The starting design was a 90-residue helical minibinder, set against an endonuclease/exonuclease/phosphatase domain-containing protein from Vitis vinifera, mainly through its third helix.

Target sequence: MKMKILSWNVRGANDSSKRKVIKTFIRNQRVDVICIQETKIQDMSDNIARSIGSGRFLEWKAVNAEGASGGILICWDKRSLEILDWEEGQFTLSCRFRNVENGAIWIFTGVYGLFSKVEREALWDELGAIRGLWKTLGV

Starting binder: MTKFEQMQAIYAKISEVYDESMDLHNNRQSLSEEEALRRADDLRSRRRELQSRMDDIYDAMAAEGEADAETRNLMMDFYIFALTAMANLP

Predicted structure:
Amino acid sequence: MKMKILSWNVRGANDSSKRKVIKTFIRNQRVDVICIQETKIQDMSDNIARSIGSGRFLEWKAVNAEGASGGILICWDKRSLEILDWEEGQFTLSCRFRNVENGAIWIFTGVYGLFSKVEREALWDELGAIRGLWKTLGV
Amino acid sequence: MTKFEQMQAIYAKISEVYDESMDLHNNRQSLSEEEALRRADDLRSRRRELQSRMDDIYDAMAAEGEADAETRNLMMDFYIFALTAMANLP
């Protein structure tokens, strides 16, 4: 089974008019997982997440921005995907999903932040650790 | 080509590598294990080269004070895309 994923660096989502534009675009894409990077939102809430994501059955996880920088939001429809586990790293947010339709288990990792040369090198190291960890869990 | 235009071309090429990687995964049943591994290795090498070239160009621009806001945004977009795609390849 193929999951469709939208990953979009929106460069800020604090403006409600912009969130409406983002939401309309997302709805038209008809994807299974939405990953929004650089939200610049320091305190993601259900109201804000629902103003970005589409549908009554929206679930979400987020890493909040620090200051004017960063932030990630991952959204999905809980009728399609059941979240089993999640983990926030220094530069990542990983969600382990089960497809409701067929029981398949898989991991989506959203990546945020950047990016001195040192930070880029650390991000590669973090991805290596994440992939090793999920391998150990049998995926 | 300016350095910025080179960065844009590298971004387009790494998008193609990701697309080819997904195609390989989706069509894996029609290939021998040996051929699938060879193609995966080639894709990995191409991806690593593009990442290294992008890093080199951006770091040179930054060291010379040439990395304006648009250049920093392109680098951010590239890195987020490339690493998100890599983190989620099957």

Every structure here was computed, and every verdict on binding is a prediction from the modelled interface, not a measurement.

Along that helix, binder M76, Y79, I80 and L83 covered a partly hydrophobic stretch including target V111, L114, F115, W124 and L127. Binder D77 formed a salt bridge with target R11, while D55 and D59 on the second helix paired with target R120. The backbone near the binder's C-terminus hydrogen-bonded to target R131.

Trial 1, N73R+M75L, was predicted to bind far better and became the baseline. Binder position 73 let go of target R11, and position 75 moved from target R120 to the ring of F115, a natural partner for leucine. The whole binder shifted, losing the D77 salt bridge but bringing Y18, D19 and M22 of its first helix against target M3, K2 and W106. That broader footprint may explain the gain.

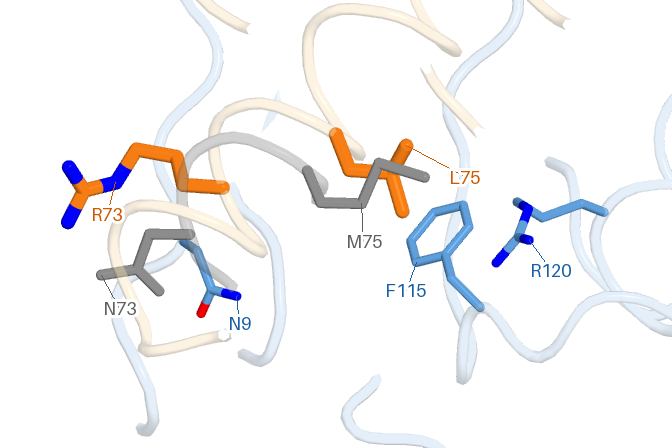
N73R+M75L near target N9, F115 and R120, with the old binder laid onto the new pose, old side chains in gray, new ones in orange and target residues in blue. Dashes in these pictures mark polar contacts in a single prediction; only those that persist from model to model count as bonds in the text.

Trial 2, A82I+A87F, was far less likely to bind, by the model. The binder's alanines had sat against target W124 (A82) and I107 and L127 (A87). The variant could not be placed reliably, so crowding by the larger side chains is only a guess.

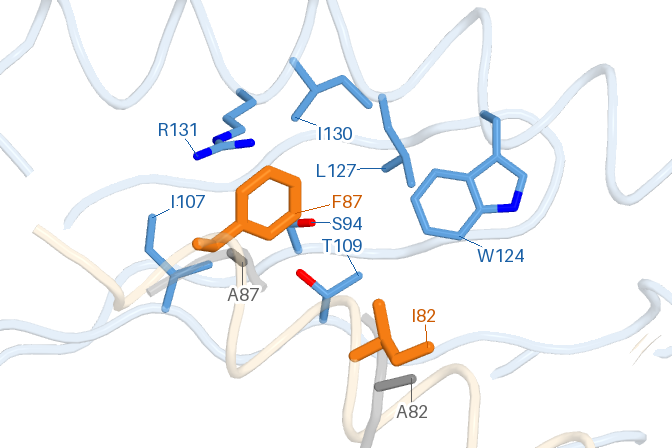
A87F+A82I with target I107, W124, L127 and R131.

In trial 3, D59Y+M86L was predicted to impair binding severely. Binder D59 had paired with target R120, and M86 had rested against target W124. No dependable arrangement emerged, though tyrosine clearly cannot supply the charge for that salt bridge.

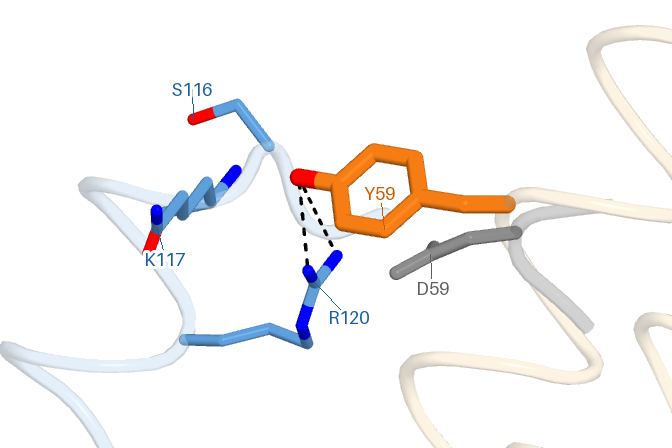
D59Y with target S116, K117 and R120.

Trial 4, R44D+R47E+Y79W+I80L, was predicted to bind much worse. Binder W79 kept only target R120 from the tyrosine's niche of F115, R120, L123 and W124. L80 left target F108 and V111 for N9, Q37 and F115, and neither new acid held a contact. The binder shifted and lost the first-helix contacts gained earlier, suggesting that the new shapes no longer suited that seating.

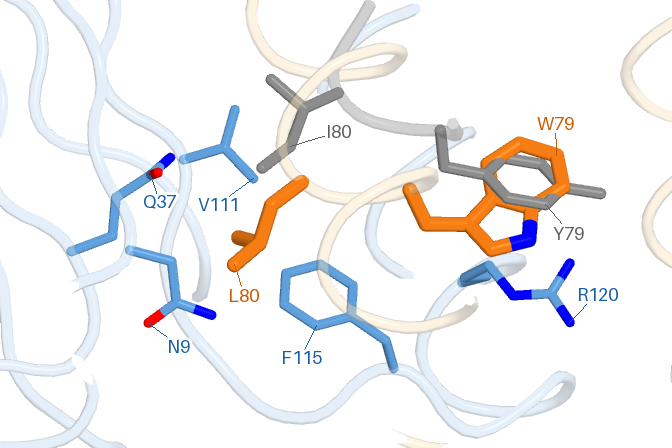
I80L+Y79W with target N9, Q37, V111, F115 and R120, the old binder laid onto the new pose.

Trial 5, M76I+D77A, was predicted to improve binding and was carried forward. Binder I76 kept the methionine's partners, target Q37 and F115, and added N9 and L114. A77 gave up a hydrogen bond to target S7 and merely grazed it, while binder L75 reached target L114 and I80 reached C35. Removing a partly buried charge and fitting a compact branched side chain could both have helped.

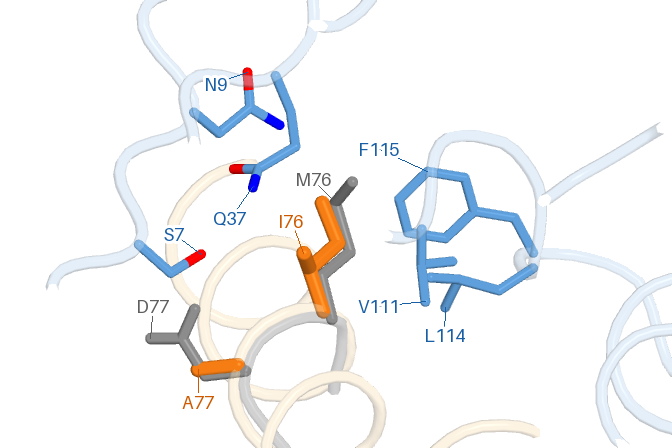
M76I+D77A with target S7, N9, Q37, L114 and F115.

With R72K+F81K, trial 6 was much less likely to bind, by the model. Binder K72 escaped the arginine's like-charge approach to target R11 but also left F115. K81 exchanged the phenylalanine's hydrophobic contact with target I5 for a hydrogen bond to the S7 backbone, plausibly poor compensation for putting a charge there.

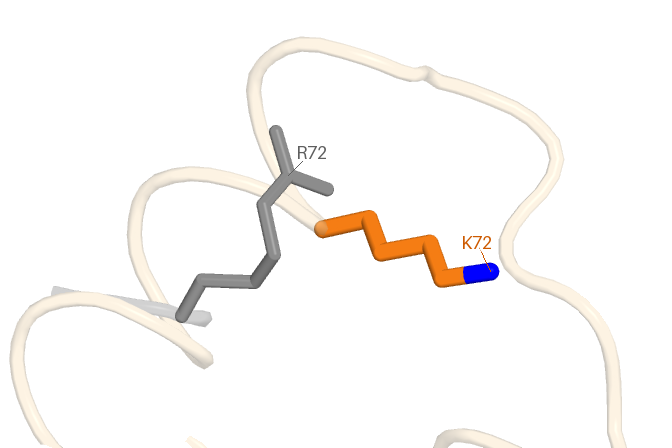
R72K, with the old binder laid onto the new pose and no target residue near enough to draw.

Trial 7, I76L+A77L, was predicted to bind far worse. The model found no convincing placement to replace the fit of binder I76 among target N9, Q37, L114 and F115. The leucine at 77 may also have needed more room than there was beside target S7.

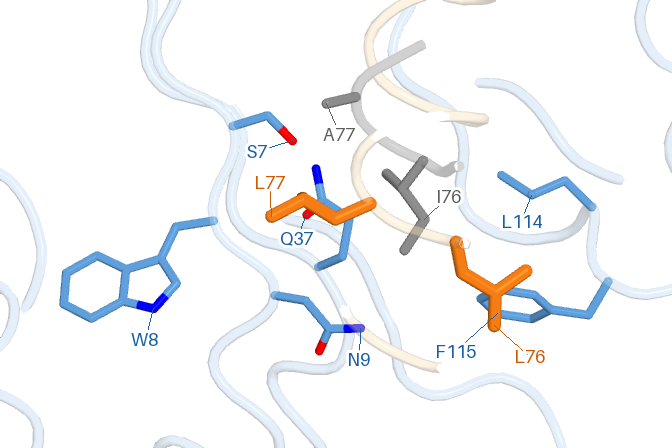
I76L+A77L laid onto the earlier pose, with target S7, N9, Q37, L114 and F115.

A82G+L83E, in trial 8, was predicted to impair binding greatly. Binder L83 had nestled among target T109, L123, W124 and L127, with A82 also against W124. The variant's position was too uncertain to read, but a carboxylate is costly to bury in such a pocket, and glycine tends to loosen helices.

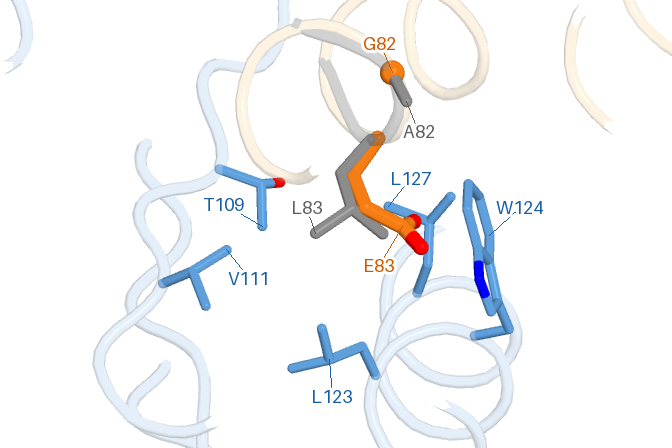
L83E+A82G laid onto the earlier pose, with target T109, L123, W124 and L127.

Trial 9, N26H+Y79F, was far less likely to bind, by the model. Binder N26 had only brushed target M1 and A104, whereas Y79 lay among target L114, R120, L123 and W124. No trustworthy complex resulted. The tyrosine hydroxyl may matter, but the earlier contacts do not explain so large a drop.

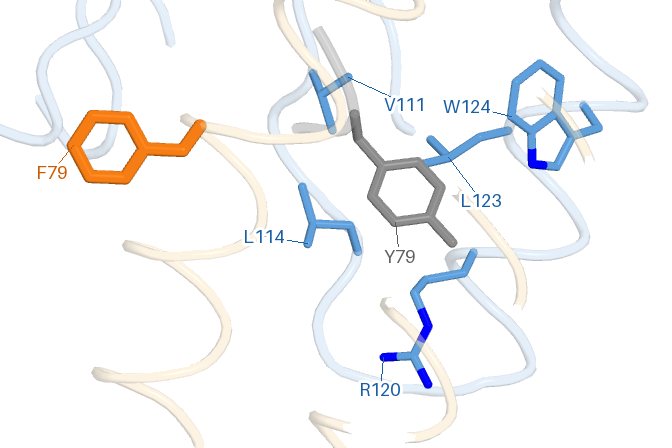
Y79F laid onto the earlier pose, with target L114, R120, L123 and W124.

Trial 10, M22F+H25F+A82M+A87Y, was predicted to bind much worse. Binder F22 and F25 spread over target M1 and W106, M82 stayed on target W124, and Y87 extended to target W134. However, position 25 lost its hydrogen bond to the target I105 backbone, binder Q51 lost its bond to W124, and L75 left target L114. The extra bulk may have disturbed the fit elsewhere.

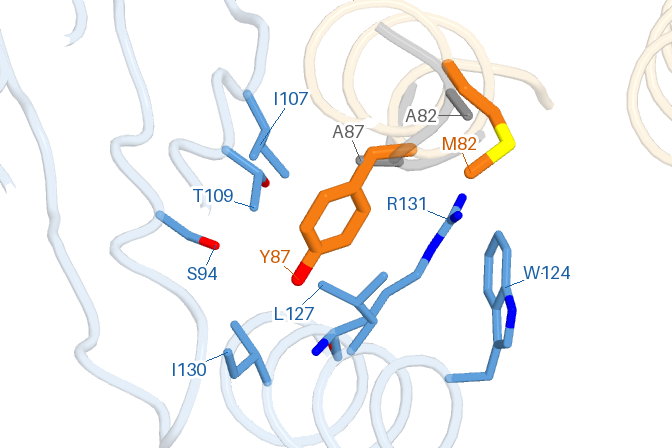
A87Y+A82M with target I107, W124, L127 and R131.

For trial 11, D59F+I80W was predicted to impair binding heavily. It removed binder D59's salt bridge to target R120 and put the largest side chain where I80 had fitted against target C35, F108 and V111. Either could have been responsible, and the model offered no reliable structure to tell them apart.

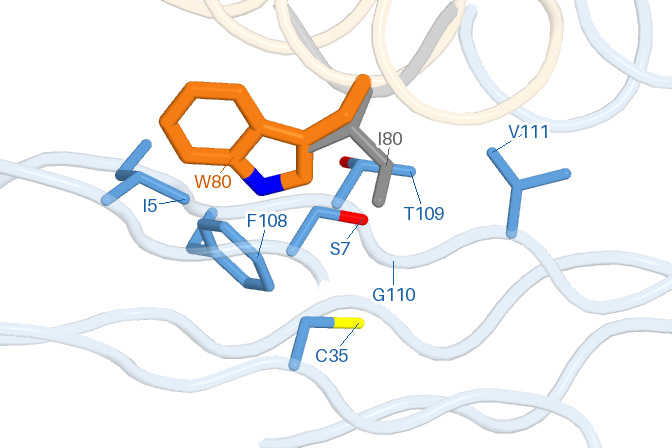
I80W laid onto the earlier pose, with target C35, F108 and V111.

Trial 12, R47V+A87L, was predicted to bind far worse. Binder L87 added target L127 and I130 to the alanine's contacts, but V47 hardly reached target W124, which the long arginine had lain against. Binder Q51 and A82 also lost interactions with that tryptophan, and Y18 lost its bond to target M3. The local gain apparently did not repay those losses.

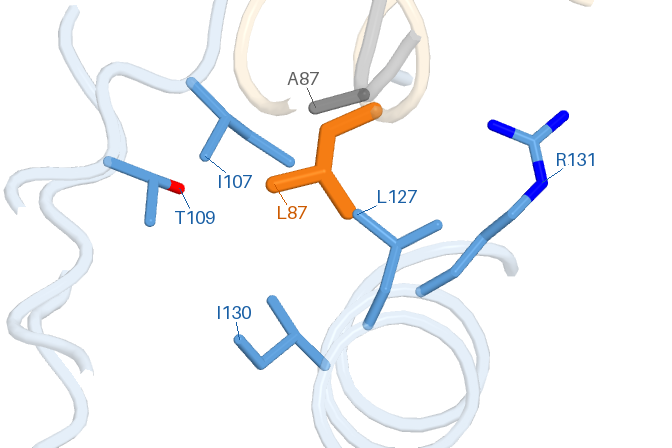
A87L with target I107, L127, I130 and R131.

Y18M+R47Y+I80Q+A82L made trial 13 much less likely to bind, by the model. Binder Q80 hydrogen-bonded to target S7, Q37 and the V111 backbone, and L82 remained on target W124. But M18 lost target M3 and I5, Y47 lost W124, and binder M22 came off target W106. The new polar bonds seemingly could not offset the loosened first helix.

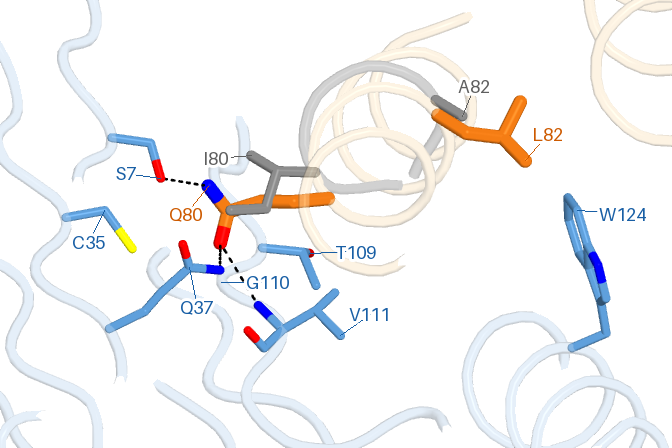
I80Q+A82L with target S7, Q37, V111 and W124.

Trial 14, Y18E+L75I, was predicted to impair binding sharply. Binder Y18 had both bonded to the target M3 backbone and covered I5, a double role that glutamate is ill suited to. Branching nearer the backbone might also have spoiled binder position 75's fit with target L114 and F115. The variant's placement was too doubtful to check either idea.

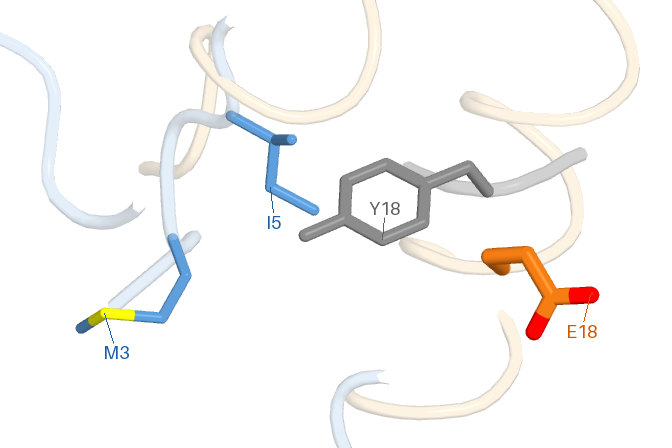
Y18E laid onto the earlier pose, with target M3 and I5.

Trial 15, R44E+E64R+R72K+R73Q, was predicted to bind better and became the baseline. Binder Q73 lay against target W8 and hydrogen-bonded to the N9 backbone, which improved on the arginine's faint touch. K72 kept target F115 without the close approach to R11, and E44 removed a positive charge near target R131. Neither E44 nor R64 made a lasting contact. Reduced repulsion and the new bond are both plausible contributors. R72K's presence here also points toward F81K as the problem in trial 6.

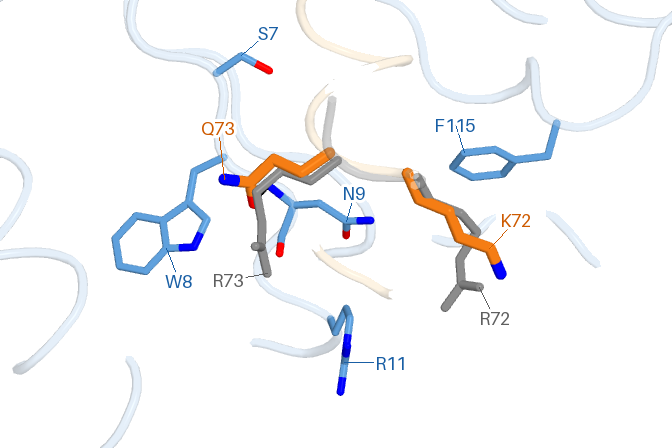
R73Q+R72K with target W8, N9, R11 and F115.

In trial 16, N26R+I76L was predicted to bind worse. Binder R26 preserved the asparagine's hydrogen bond to the target M1 backbone. L76 traded target L114 for V111, and binder L75, A82 and T84 lost contacts with target L114, W124 and F108, respectively. Together with trial 7, this suggests that isoleucine's shape seats the helix better.

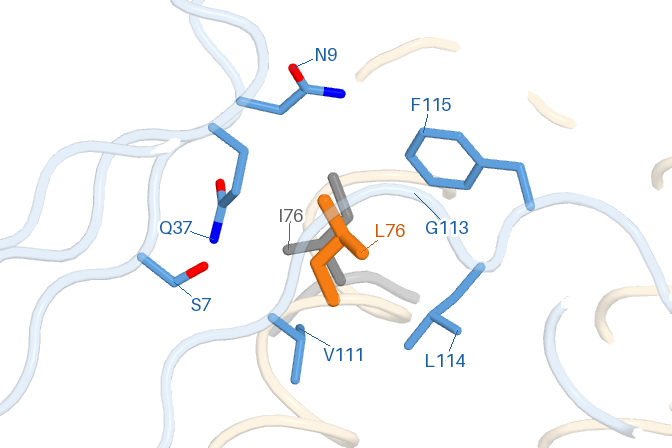
I76L with target N9, Q37, V111, L114 and F115.

Trial 17, N26I+A77T+L83Y+T84L, was less likely to bind, by the model. Binder Y83 kept the leucine's pocket and bonded to the target L127 backbone, while T77 met target S7 more fully. However, I26 and L84 could not make their predecessors' hydrogen bonds to the backbone of target M1 and T109, and L84 also left F108. Those losses may have outweighed the gains.

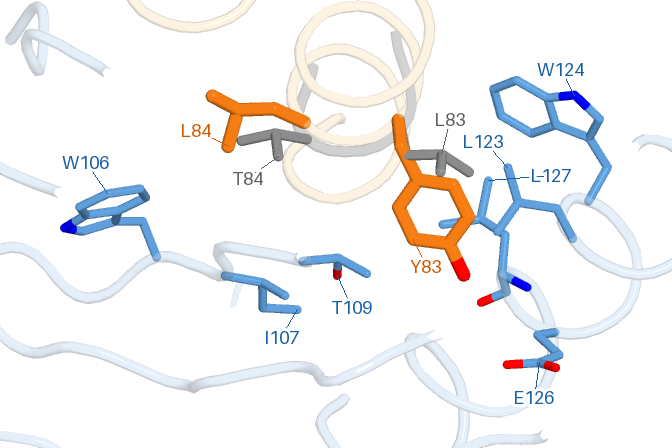
L83Y+T84L with target W106, T109, L123, W124 and L127.

Trial 18, D23N+L75Y+L83H+A87E, was predicted to bind far worse. Binder Y75 abandoned target L114 and F115 to hydrogen-bond with R120, and N23 lost a marginal touch on target K2. H83 stayed in the leucine's pocket, while E87 bonded to target T109 but lost the backbone bond to R131. Placing polar groups against target L123, L127 and I107 probably carried a cost for shedding water.

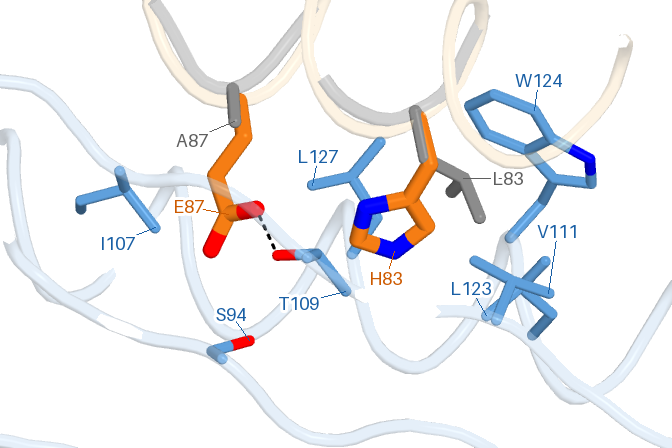
L83H+A87E with target I107, T109, L123, W124 and L127.

R47N+Y79W, in trial 19, was predicted to impair binding greatly. Binder W79 retained the tyrosine's partners, but its neighbours L75 and I76 both lost target L114, perhaps displaced by the larger ring. The shorter N47 no longer reached target W124, and binder Y18 lost its bond to target M3.

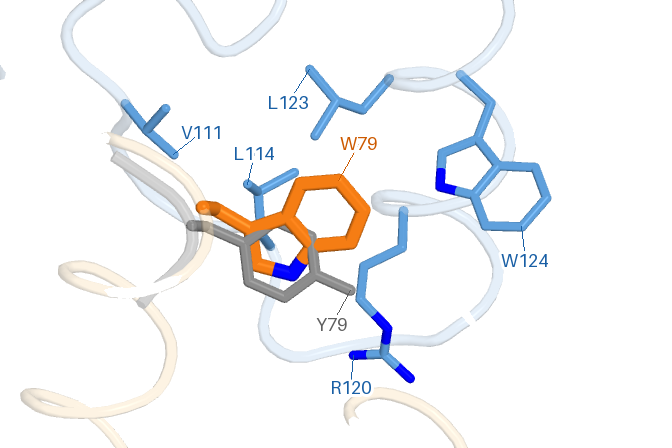
Y79W with target L114, R120, L123 and W124.

The best design overall was the baseline from trial 15, carrying R44E+E64R+R72K+N73Q+M75L+M76I+D77A relative to the start. It was predicted to bind far better than the starting design, with a confidently modelled interface.

Final binder: MTKFEQMQAIYAKISEVYDESMDLHNNRQSLSEEEALRRADDLESRRRELQSRMDDIYDAMAARGEADAETKQLLIAFYIFALTAMANLP

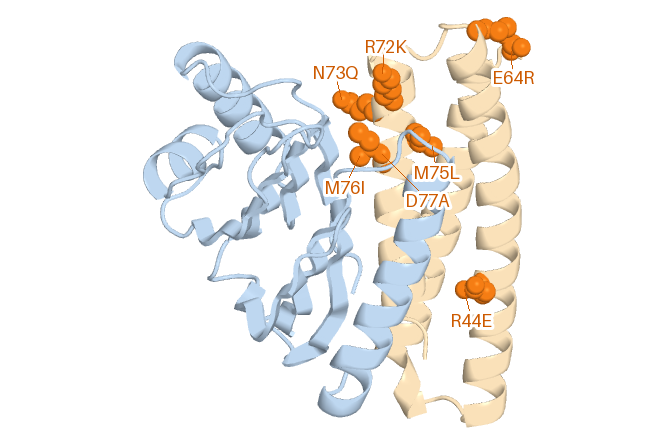
The final complex, with the target in pale blue, the binder in pale orange and side chains that differ from the start as orange spheres.

Since substitutions always came in groups, the preferences at single positions are inferences. The predictions favored a closely fitted, largely hydrophobic third helix: binder L75 and I76 against target L114 and F115, Y79 between target L114 and W124, I80 against C35, F108 and V111, F81 against I5, and L83 in the pocket by L123 and L127. Alanine was preferred at binder 77, 82 and 87, where larger side chains appeared only in designs predicted to bind worse.

Around that core, the predictions favored binder Y18, H25, N26, Q73 and T84 for hydrogen bonds to target backbone, M22 against target W106, the long R47 beside target W124, and acids at binder 55 and 59 facing target R120. They argued against arginines crowding target R11 or R131, charged or polar replacements in the hydrophobic core, and added bulk that gained local contacts while loosening the first helix or the contacts with target L114 and W124.